Antibody variants against a Limosilactobacillus MazF family toxin

A loop lysine, with a long aliphatic stem and a charged tip, stands out at this site on the target, a MazF family toxin from Limosilactobacillus. In the starting antibody Fv, both chains lean against it. All structures and binding changes here are computed from modelled interfaces rather than measured.

Target: MSKEYYCQGDVLYFDFGALEGNEIGGIRPAVVLSTNAYNKHTQSLIVLPVTTRGTNFNCYVPLYGYKNVHGRVNTAQIYSFSTDRARSLPIDHLTFEDFRRIRLKTMENIL

Starting Fv: VH: QVQLQQPGTDLVKPGASVKLSCKASGYIDTNAFIHWVKQRPGQGLEWIGNIRLSNGRINQNEKFKNKATLTVDKSSSTAYMHLSSLTSEDSAVYYCAIVTNGNEYWGQGTTLTVSS VL: DIVMTQSQKFMSTSVGDRVSVTCKASQNVYNVFAWYQQKPGQSPKALIYSISKRYSGVPDRFTGSGSGTDFTLTISDVQSEDLTEYFCEQYFLKPVTFGGGTKLEIK

The two are predicted to dock like this:
């Protein structure tokens, strides 16, 4: 039941673990990119990390006006991880416009 | 402009069940959660759980998993909390609350009295 | 469960004073932290979210500060209507938990 709690567009603190190189690691806010159906059936989330560090890359999408989340979404670092890495309740939910922008930037990195 | 309507009081007997309601009015983001909070007389606040309006998914305090059941009727924007097997420990004020449109709104609370 | 501790149950102050209410979380809750006011017989009123952000309609004499595990609500120029009870809250992890409360009283 708790593993099905998260929805597409939710923002939550997520444990990216110890990663390597320029990968964003540790516990930080993440955007749930994956659909509700995917999240339910796989017990996993496809997430994008949020960071306050680094330069303004074209792949970074800034977030403004949210209750708790602050920073930029890194659309170049796409992770499919177990929902068990979620560390918080949903702390924010993206607007349709911001989610659409993030989805488009993410797709541009793959297409 | 957002308001949460709760019945003011309810009197029930031990062993019975009750269904408390929380009706939201005004413009509400359906991704918002309705939270339920218990406050016994002269005591602090205790979170029971929450429910997302758009899909009825819940997250709940394990302390209440056998006591409280949360549901939502999306068409009427009404959240419900069913309390079972009532005892005097369940006598309290029960609040609902929502964060939406950049603000936080609380119902006035339902005072539940469990008495023989 | 994350325990929210308000070590002072009662604090004495006077109208016009500056008073600080403290709260300690048993673990890091990041900025996922709020302050509430509750007057007798009324529902809680949310004052501060995300450590330091005021909700609309909350007077600017209320300020929140802190980080991680140690948080402070400061009331500058205390008014008579401020002499009531204040609770902290973490909404980072389930169950959401509240502090035990701090009641401000007239000196």
């Amino acid at each position: 039941m708790s593993k099905e709690y998260y929805c597409q567009g939710d923002v939550l603190y997520f444990d990216f673990g110890a990663l390597e190189g320029n990968e964003i690691g540790g516990i930080r806010p993440a955007v749930v990119l994956s659909t509700n159906a995917y999240n339910k059936h796989t017990q996993s989330l496809i997430v994008l990390p949020v960071t306050t560090r680094g330069t303004n890359f074209n792949c970074y999408v800034p977030l403004y006006g949210y209750k708790n989340v602050h920073g930029r979404v890194n659309t170049a670092q796409i992770y499919s991880f177990s929902t068990d890495r979620a560390r918080s309740l949903p702390i924010d939910h993206l607007t349709f416009e911001d989610f659409r922008r993030i989805r488009l930037k993410t797709m541009e990195n793959i297409l | 402009q957002v308001q949460l309507q709760q019945p003011g009081t309810d009197l029930v007997k031990p062993g019975a069940s009750v269904k408390l309601s929380c009706k939201a009015s005004g413009y509400i983001d359906t991704n918002a959660f309705i939270h339920w909070v218990k406050q016994r007389p002269g005591q602090g606040l205790e979170w029971i759980g929450n429910i997302r309006l758009s899909n009825g998914r819940i997250n709940q305090n394990e302390k209440f998993k056998n006591k409280a059941t949360l549901t939502v009727d999306k068409s009427s924007s009404t959240a419900y909390m069913h309390l079972s097997s009532l005892t005097s420990e369940d006598s309290a004020v029960y609040y609902c609350a929502i964060v939406t449109n950049g603000n936080e709104y609380w119902g006035q609370g339902t005072t539940l009295t469990v008495s023989s | 469960d994350i325990v929210m501790t308000q070590s002072q149950k009662f604090m004495s102050t006077s109208v016009g004073d500056r008073v600080s209410v403290t709260c300690k979380a048993s673990q890091n809750v990041y900025n996922v932290f709020a302050w509430y006011q509750q007057k007798p017989g009324q529902s809680p009123k949310a004052l501060i979210y995300s450590i330091s952000k005021r909700y609309s309609g909350v007077p600017d004499r209320f300020t929140g500060s802190g980080s991680g595990t140690d948080f402070t609500l400061t009331i500058s120029d205390v008014q008579s209507e401020d002499l009531t009870e204040y609770f902290c809250e973490q909404y980072f992890l389930k169950p959401v938990t509240f502090g035990g409360g701090t009641k401000l009283e007239i000196k």

Numbering is sequential along each chain. Antibody residues are labelled heavy or light, and unlabelled residues belong to the target.

1. Heavy V99E + light S50A. Heavy Val99 in CDR-H3 rests against target Lys67, while light Ser50 grazes Lys67 and Asn68. The pair is predicted to improve binding and becomes the current lead. Heavy Glu99 keeps the packing and adds a salt bridge to Lys67, light Ala50 stays peripheral, and light Asn31 bonds further with Asn68. Charge pairing plausibly helps, though neither substitution is isolated.

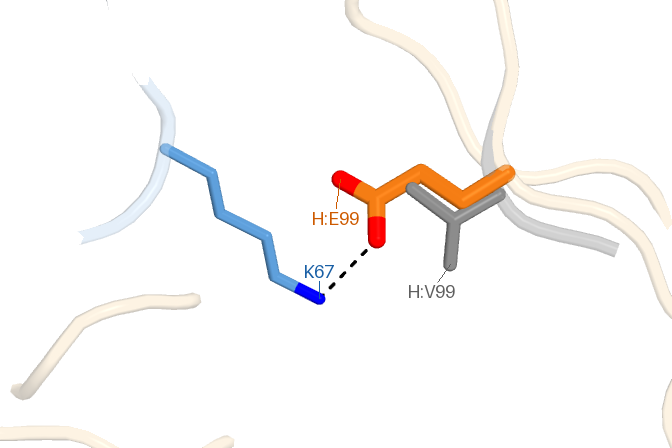
Heavy V99E beside Lys67, with the old side chain gray, the new one orange and target residues blue. These views use one predicted model apiece and draw its polar contacts as dashes; the text counts only contacts that most of the models share.

2. Light Y91E. This CDR-L3 tyrosine lies against Lys67 and Asn68 and hydrogen-bonds to the latter. Predicted binding is weaker. The glutamate forms a salt bridge with Lys67 but gives up the ring's contacts. Another acid may be unwelcome at a lysine already paired with heavy Glu99.

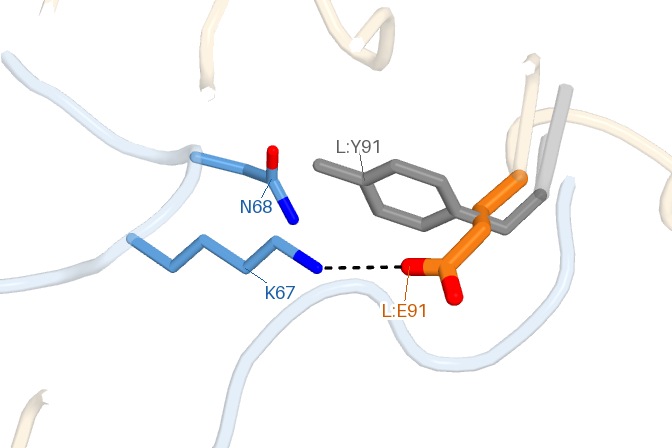
Light Y91E with Lys67 and Asn68.

3. Light N31Y + Y49Q. Light Asn31 in CDR-L1 hydrogen-bonds to Asn68, and framework light Tyr49 lies along Lys67. The variant is predicted to impair binding severely. Light Tyr31 loses those bonds and only brushes Tyr13, while light Gln49 still meets Lys67. The bulky new ring may fit poorly, but either substitution could be responsible.

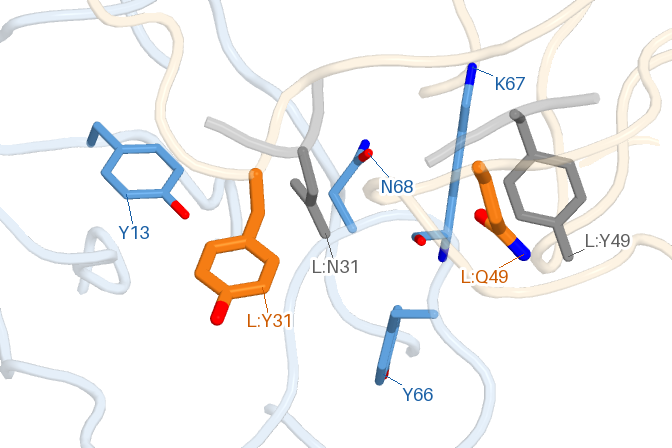
Light N31Y + Y49Q with Tyr13, Tyr66, Lys67 and Asn68.

4. Light L93T. The CDR-L3 leucine makes only glancing contact with Arg87 and Leu89. Threonine is predicted to be helpful and joins the current lead. It is just as peripheral, and light Lys94 loses a salt bridge to Glu4, so the contacts do not explain the gain.

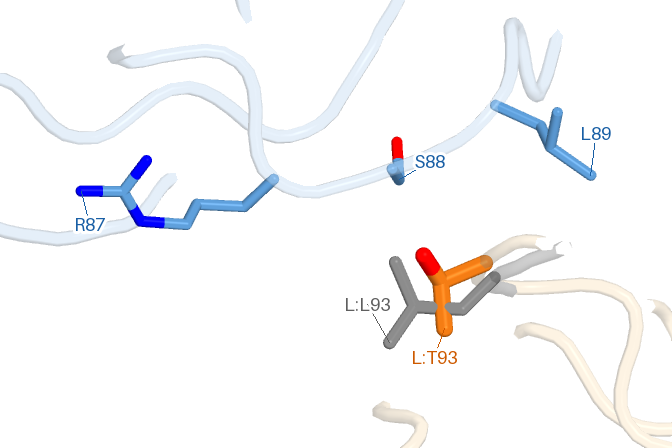
Light L93T with Arg87, Ser88 and Leu89.

5. Light Y49D + F92I. Light Tyr49 flanks Lys67; light Phe92 covers Tyr13, Arg87 and Ser88 and shares a backbone hydrogen bond with Leu89. Predicted binding is much weaker. Light Asp49 gains a salt bridge to Lys67, and light Ile92 keeps everything except the Arg87 contact. The cost of stripping water from another carboxylate may outweigh the new ion pair.

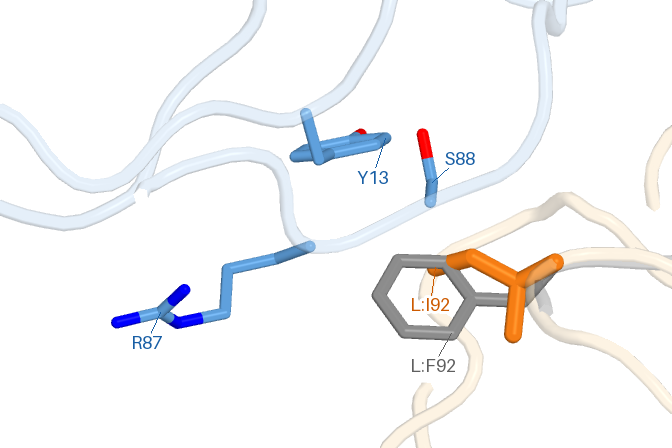
Light F92I with Tyr13, Arg87 and Ser88.

6. Heavy E99V + light Y91D. Heavy Glu99 pairs with Lys67, and light Tyr91 touches both Lys67 and Asn68. Together the substitutions are predicted to be very harmful. Valine retains packing without the salt bridge, and light Asp91 merely skims Leu89. Both the lost ion pair and the unpartnered acid may contribute.

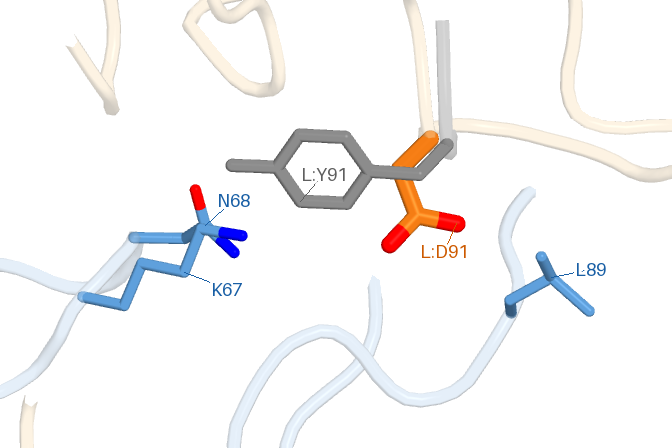
Light Y91D with Lys67, Asn68 and Leu89.

7. Light Y49R. The tyrosine sits against Lys67. Predicted binding is essentially unchanged, and the current lead stands. Arginine also lies along the lysine despite their like charges, suggesting that its long, flat-ended side chain can stand in for the ring.

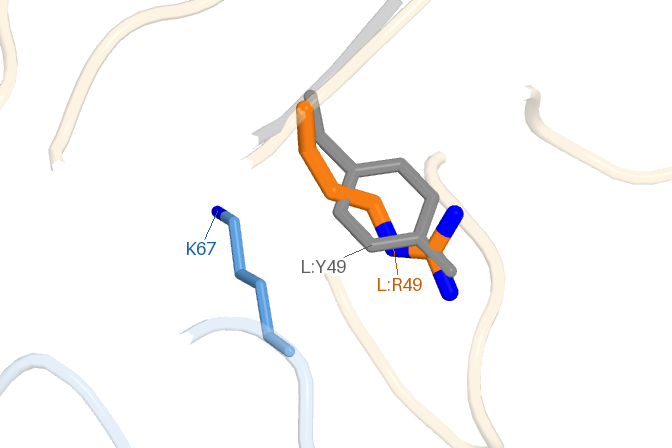
Light Y49R beside Lys67.

8. Heavy R52I + I58M. In CDR-H2, heavy Arg52 forms a salt bridge with Asp10, touches Cys7 and bonds to the Tyr5 backbone; heavy Ile58 grazes Met1 and Tyr5. The pair is predicted to impair binding greatly. Heavy Ile52 makes no lasting contact, heavy Met58 only brushes Lys3, and heavy Phe33 leaves Pro90. Losing the arginine is the likelier cause, even though heavy Arg57 takes over Asp10.

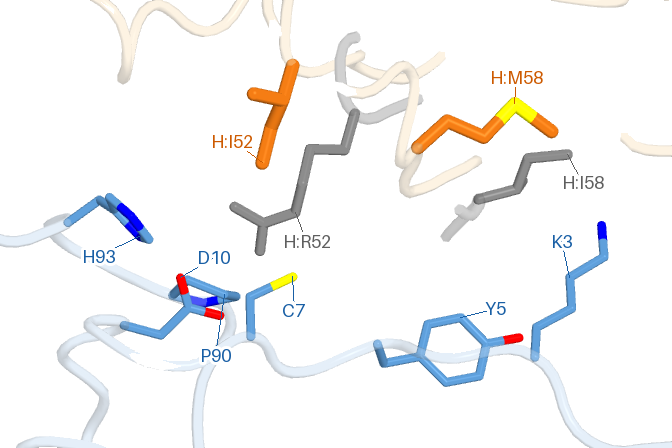
Heavy R52I + I58M with Lys3, Tyr5, Cys7, Asp10, Pro90 and His93.

9. Heavy N55H + R57N. Both CDR-H2 residues are loosely engaged, heavy Asn55 near Cys7 and heavy Arg57 near Glu4, Tyr5 and Lys40. Predicted binding is stronger, making this the current lead. Heavy His55 hydrogen-bonds to Asn36, while heavy Asn57 rests on Tyr5 and bonds to its backbone. Heavy Ile58 pairs its backbone with Lys3, and light Lys94 regains Glu4. The substitutions may jointly seat this loop closer to the target's N-terminal segment.

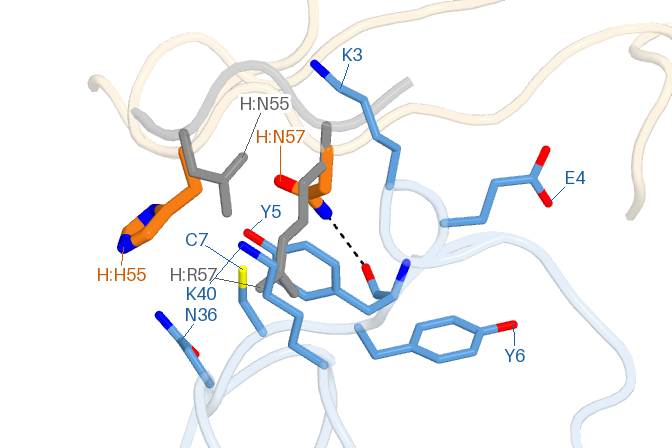
Heavy N55H + R57N with Lys3, Glu4, Tyr5, Cys7, Asn36 and Lys40.

10. Light Y91S. The tyrosine contacts Lys67 and hydrogen-bonds to Asn68. Serine is predicted to be harmless but no better, so it is not kept. Those contacts vanish, along with several from light Asn31 to Asn68. This suggests that the trouble in variant 2 comes from the negative charge more than the missing ring.

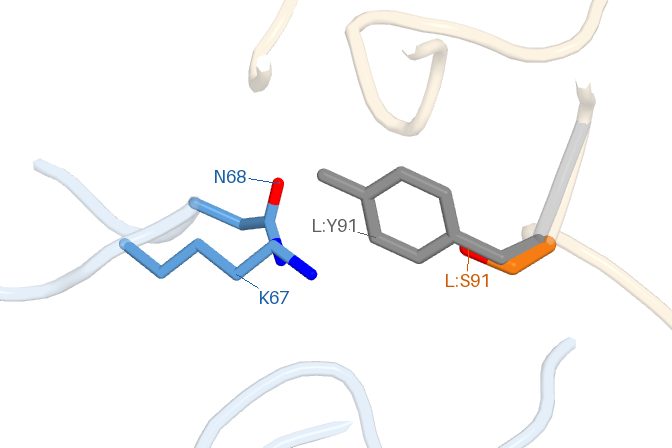
Light Y91S with Lys67 and Asn68.

11. Heavy N31F + R52Y. Heavy Asn31 in CDR-H1 touches His93, and heavy Arg52 engages Cys7 and Asp10. The variant is predicted to impair binding. Heavy Phe31 still meets His93, but heavy Tyr52 only grazes Pro90, and the heavy Phe33–Pro90 and heavy His55–Asn36 contacts disappear. An uncharged ring probably cannot replace the arginine opposite Asp10.

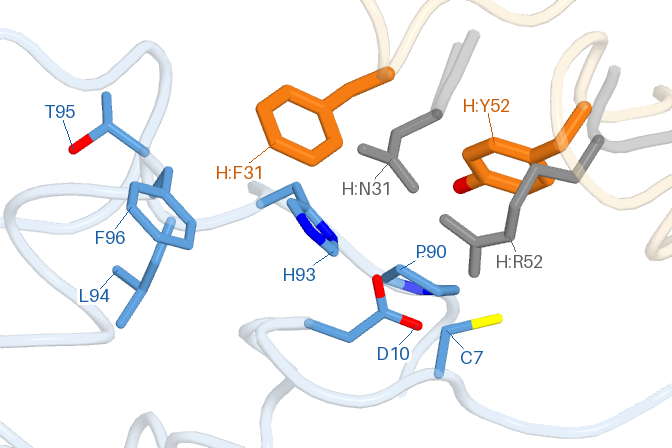
Heavy N31F + R52Y with Cys7, Asp10, Pro90 and His93.

12. Light F92I. The phenylalanine covers Tyr13, Arg87 and Ser88, with its backbone bonded to Leu89. Predicted binding holds level, leaving the current lead in place. Isoleucine gives up only Arg87, so an aliphatic side chain seems sufficient. This points to light Y49D as the liability in variant 5, although the background differs.

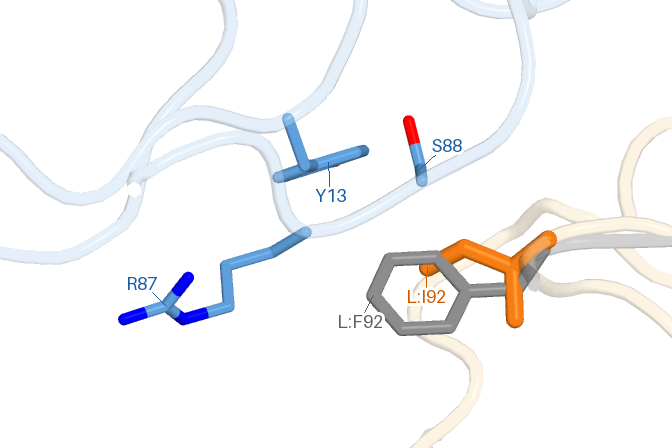
Light F92I with Tyr13, Arg87 and Ser88.

13. Heavy R52Q + E99V. The original residues form salt bridges with Asp10 and Lys67, respectively. Predicted binding is far weaker. Both bridges go, with heavy Gln52 just skimming Cys7 and heavy Val99 just skimming Lys67. Heavy Phe33 again leaves Pro90. The lost charge pairs are the likely cause, though their shares cannot be separated.

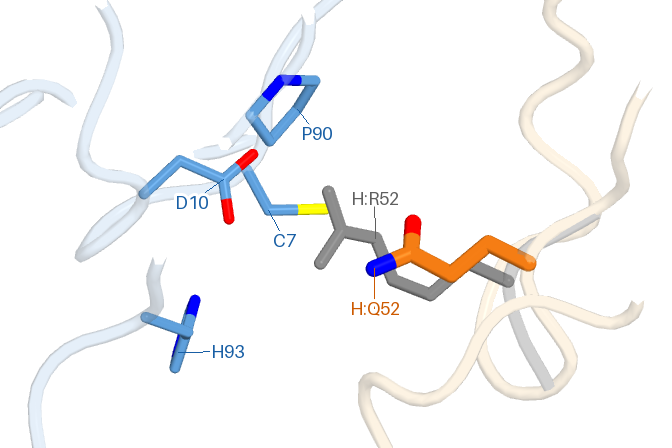
Heavy R52Q with Cys7, Asp10, Pro90 and His93.

14. Heavy N59L + light K53M. Heavy Asn59 in CDR-H2 rests on Leu89, and light Lys53 in CDR-L2 hydrogen-bonds to the backbone of Tyr66 and Lys67. The combination is predicted to be harmful. Heavy Leu59 extends its contacts to Glu4 and Pro90, but light Met53 loses touch with the target, and packing around Lys67 loosens. Methionine's inability to donate those hydrogen bonds may outweigh the added hydrophobic contact.

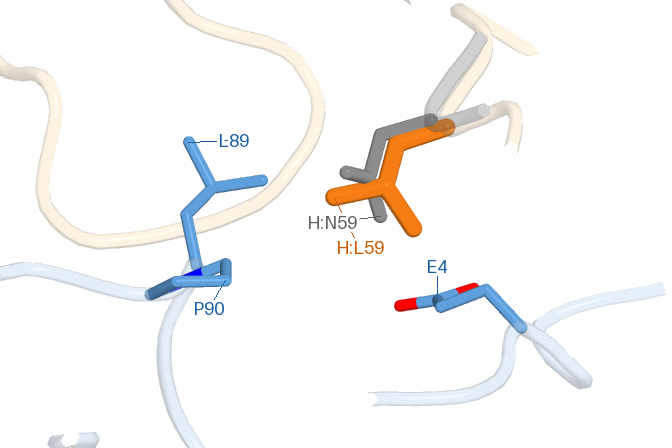
Heavy N59L with Glu4, Leu89 and Pro90.

15. Light N31S + Y91K. Both original residues hydrogen-bond to Asn68, and the tyrosine also touches Lys67. The pair is predicted to be neutral and is set aside. Light Ser31 only brushes Tyr13 and Asn68, light Lys91 grazes Leu89, and light Tyr55 picks up Lys67. The bonds to Asn68 appear dispensable, unless that new contact compensates.

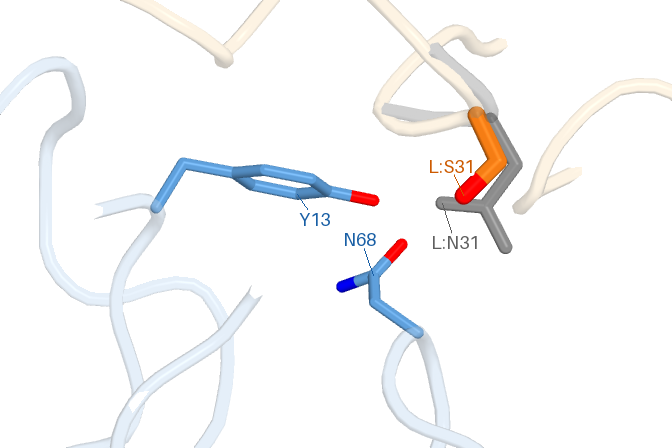
Light N31S with Tyr13 and Asn68.

16. Light N31S + Y91S. The same asparagine and tyrosine, both bonded to Asn68, are replaced. Predicted binding stays about the same, as does the current lead. Both serines make only faint contact, and this time nothing compensates. Asn68 therefore seems to contribute little, which hints that variant 3 suffers from bulk at light 31 or from light Y49Q.

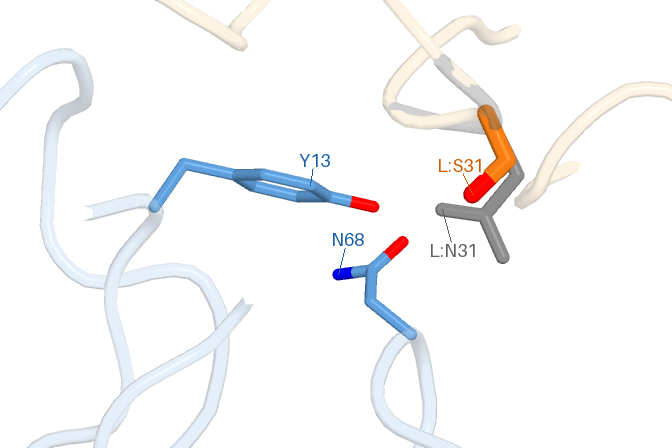
Light N31S near Tyr13 and Asn68.

17. Heavy N59G + light Y49D. Heavy Asn59 touches Leu89, and light Tyr49 flanks Lys67. These substitutions are predicted to impair binding. Glycine drops out of the interface, while light Asp49 again forms a salt bridge with Lys67. The lost Leu89 contact may matter, and the extra acid may again cost more than it returns.

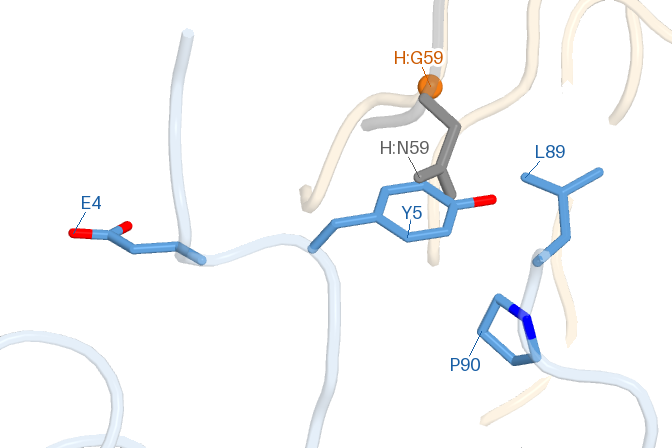
Heavy N59G with Glu4, Tyr5, Leu89 and Pro90.

The best design is variant 9, carrying heavy N55H + R57N + V99E and light S50A + L93T. Its interface is confidently modelled, and its predicted binding is much stronger than that of the starting Fv.

Final Fv: VH: QVQLQQPGTDLVKPGASVKLSCKASGYIDTNAFIHWVKQRPGQGLEWIGNIRLSHGNINQNEKFKNKATLTVDKSSSTAYMHLSSLTSEDSAVYYCAIETNGNEYWGQGTTLTVSS VL: DIVMTQSQKFMSTSVGDRVSVTCKASQNVYNVFAWYQQKPGQSPKALIYAISKRYSGVPDRFTGSGSGTDFTLTISDVQSEDLTEYFCEQYFTKPVTFGGGTKLEIK

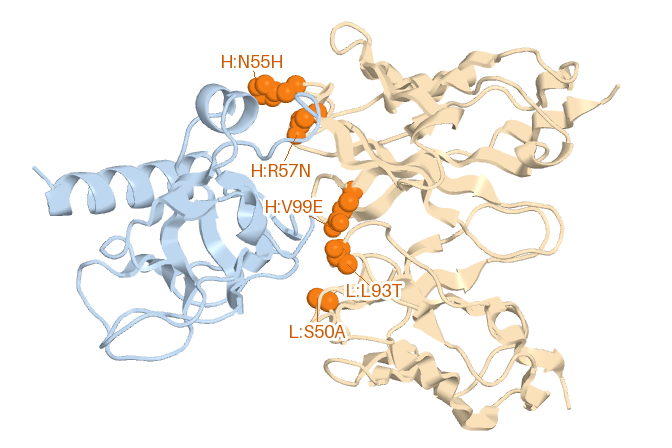
The final complex, with the target pale blue, the binder pale orange and side chains that differ from the start as orange spheres.

For this target, the predictions favor arginine at heavy 52 opposite Asp10 and glutamate at heavy 99 opposite Lys67. Every variant removing either fares worse, though always alongside another substitution. They also favor hydrogen-bonding side chains toward Asn36 and the Tyr5 backbone, supplied by heavy His55 and Asn57, and threonine over leucine at light 93. Heavy Asn59 on Leu89 and light Lys53 on the Tyr66–Lys67 backbone appear worth keeping.

There is latitude elsewhere: light 49 accepts tyrosine or arginine, light 92 phenylalanine or isoleucine, light 91 tyrosine, serine or lysine, and light 31 asparagine or serine. The predictions argue against acids at light 49 or 91, even when they reach Lys67, and tentatively against a bulky ring at light 31.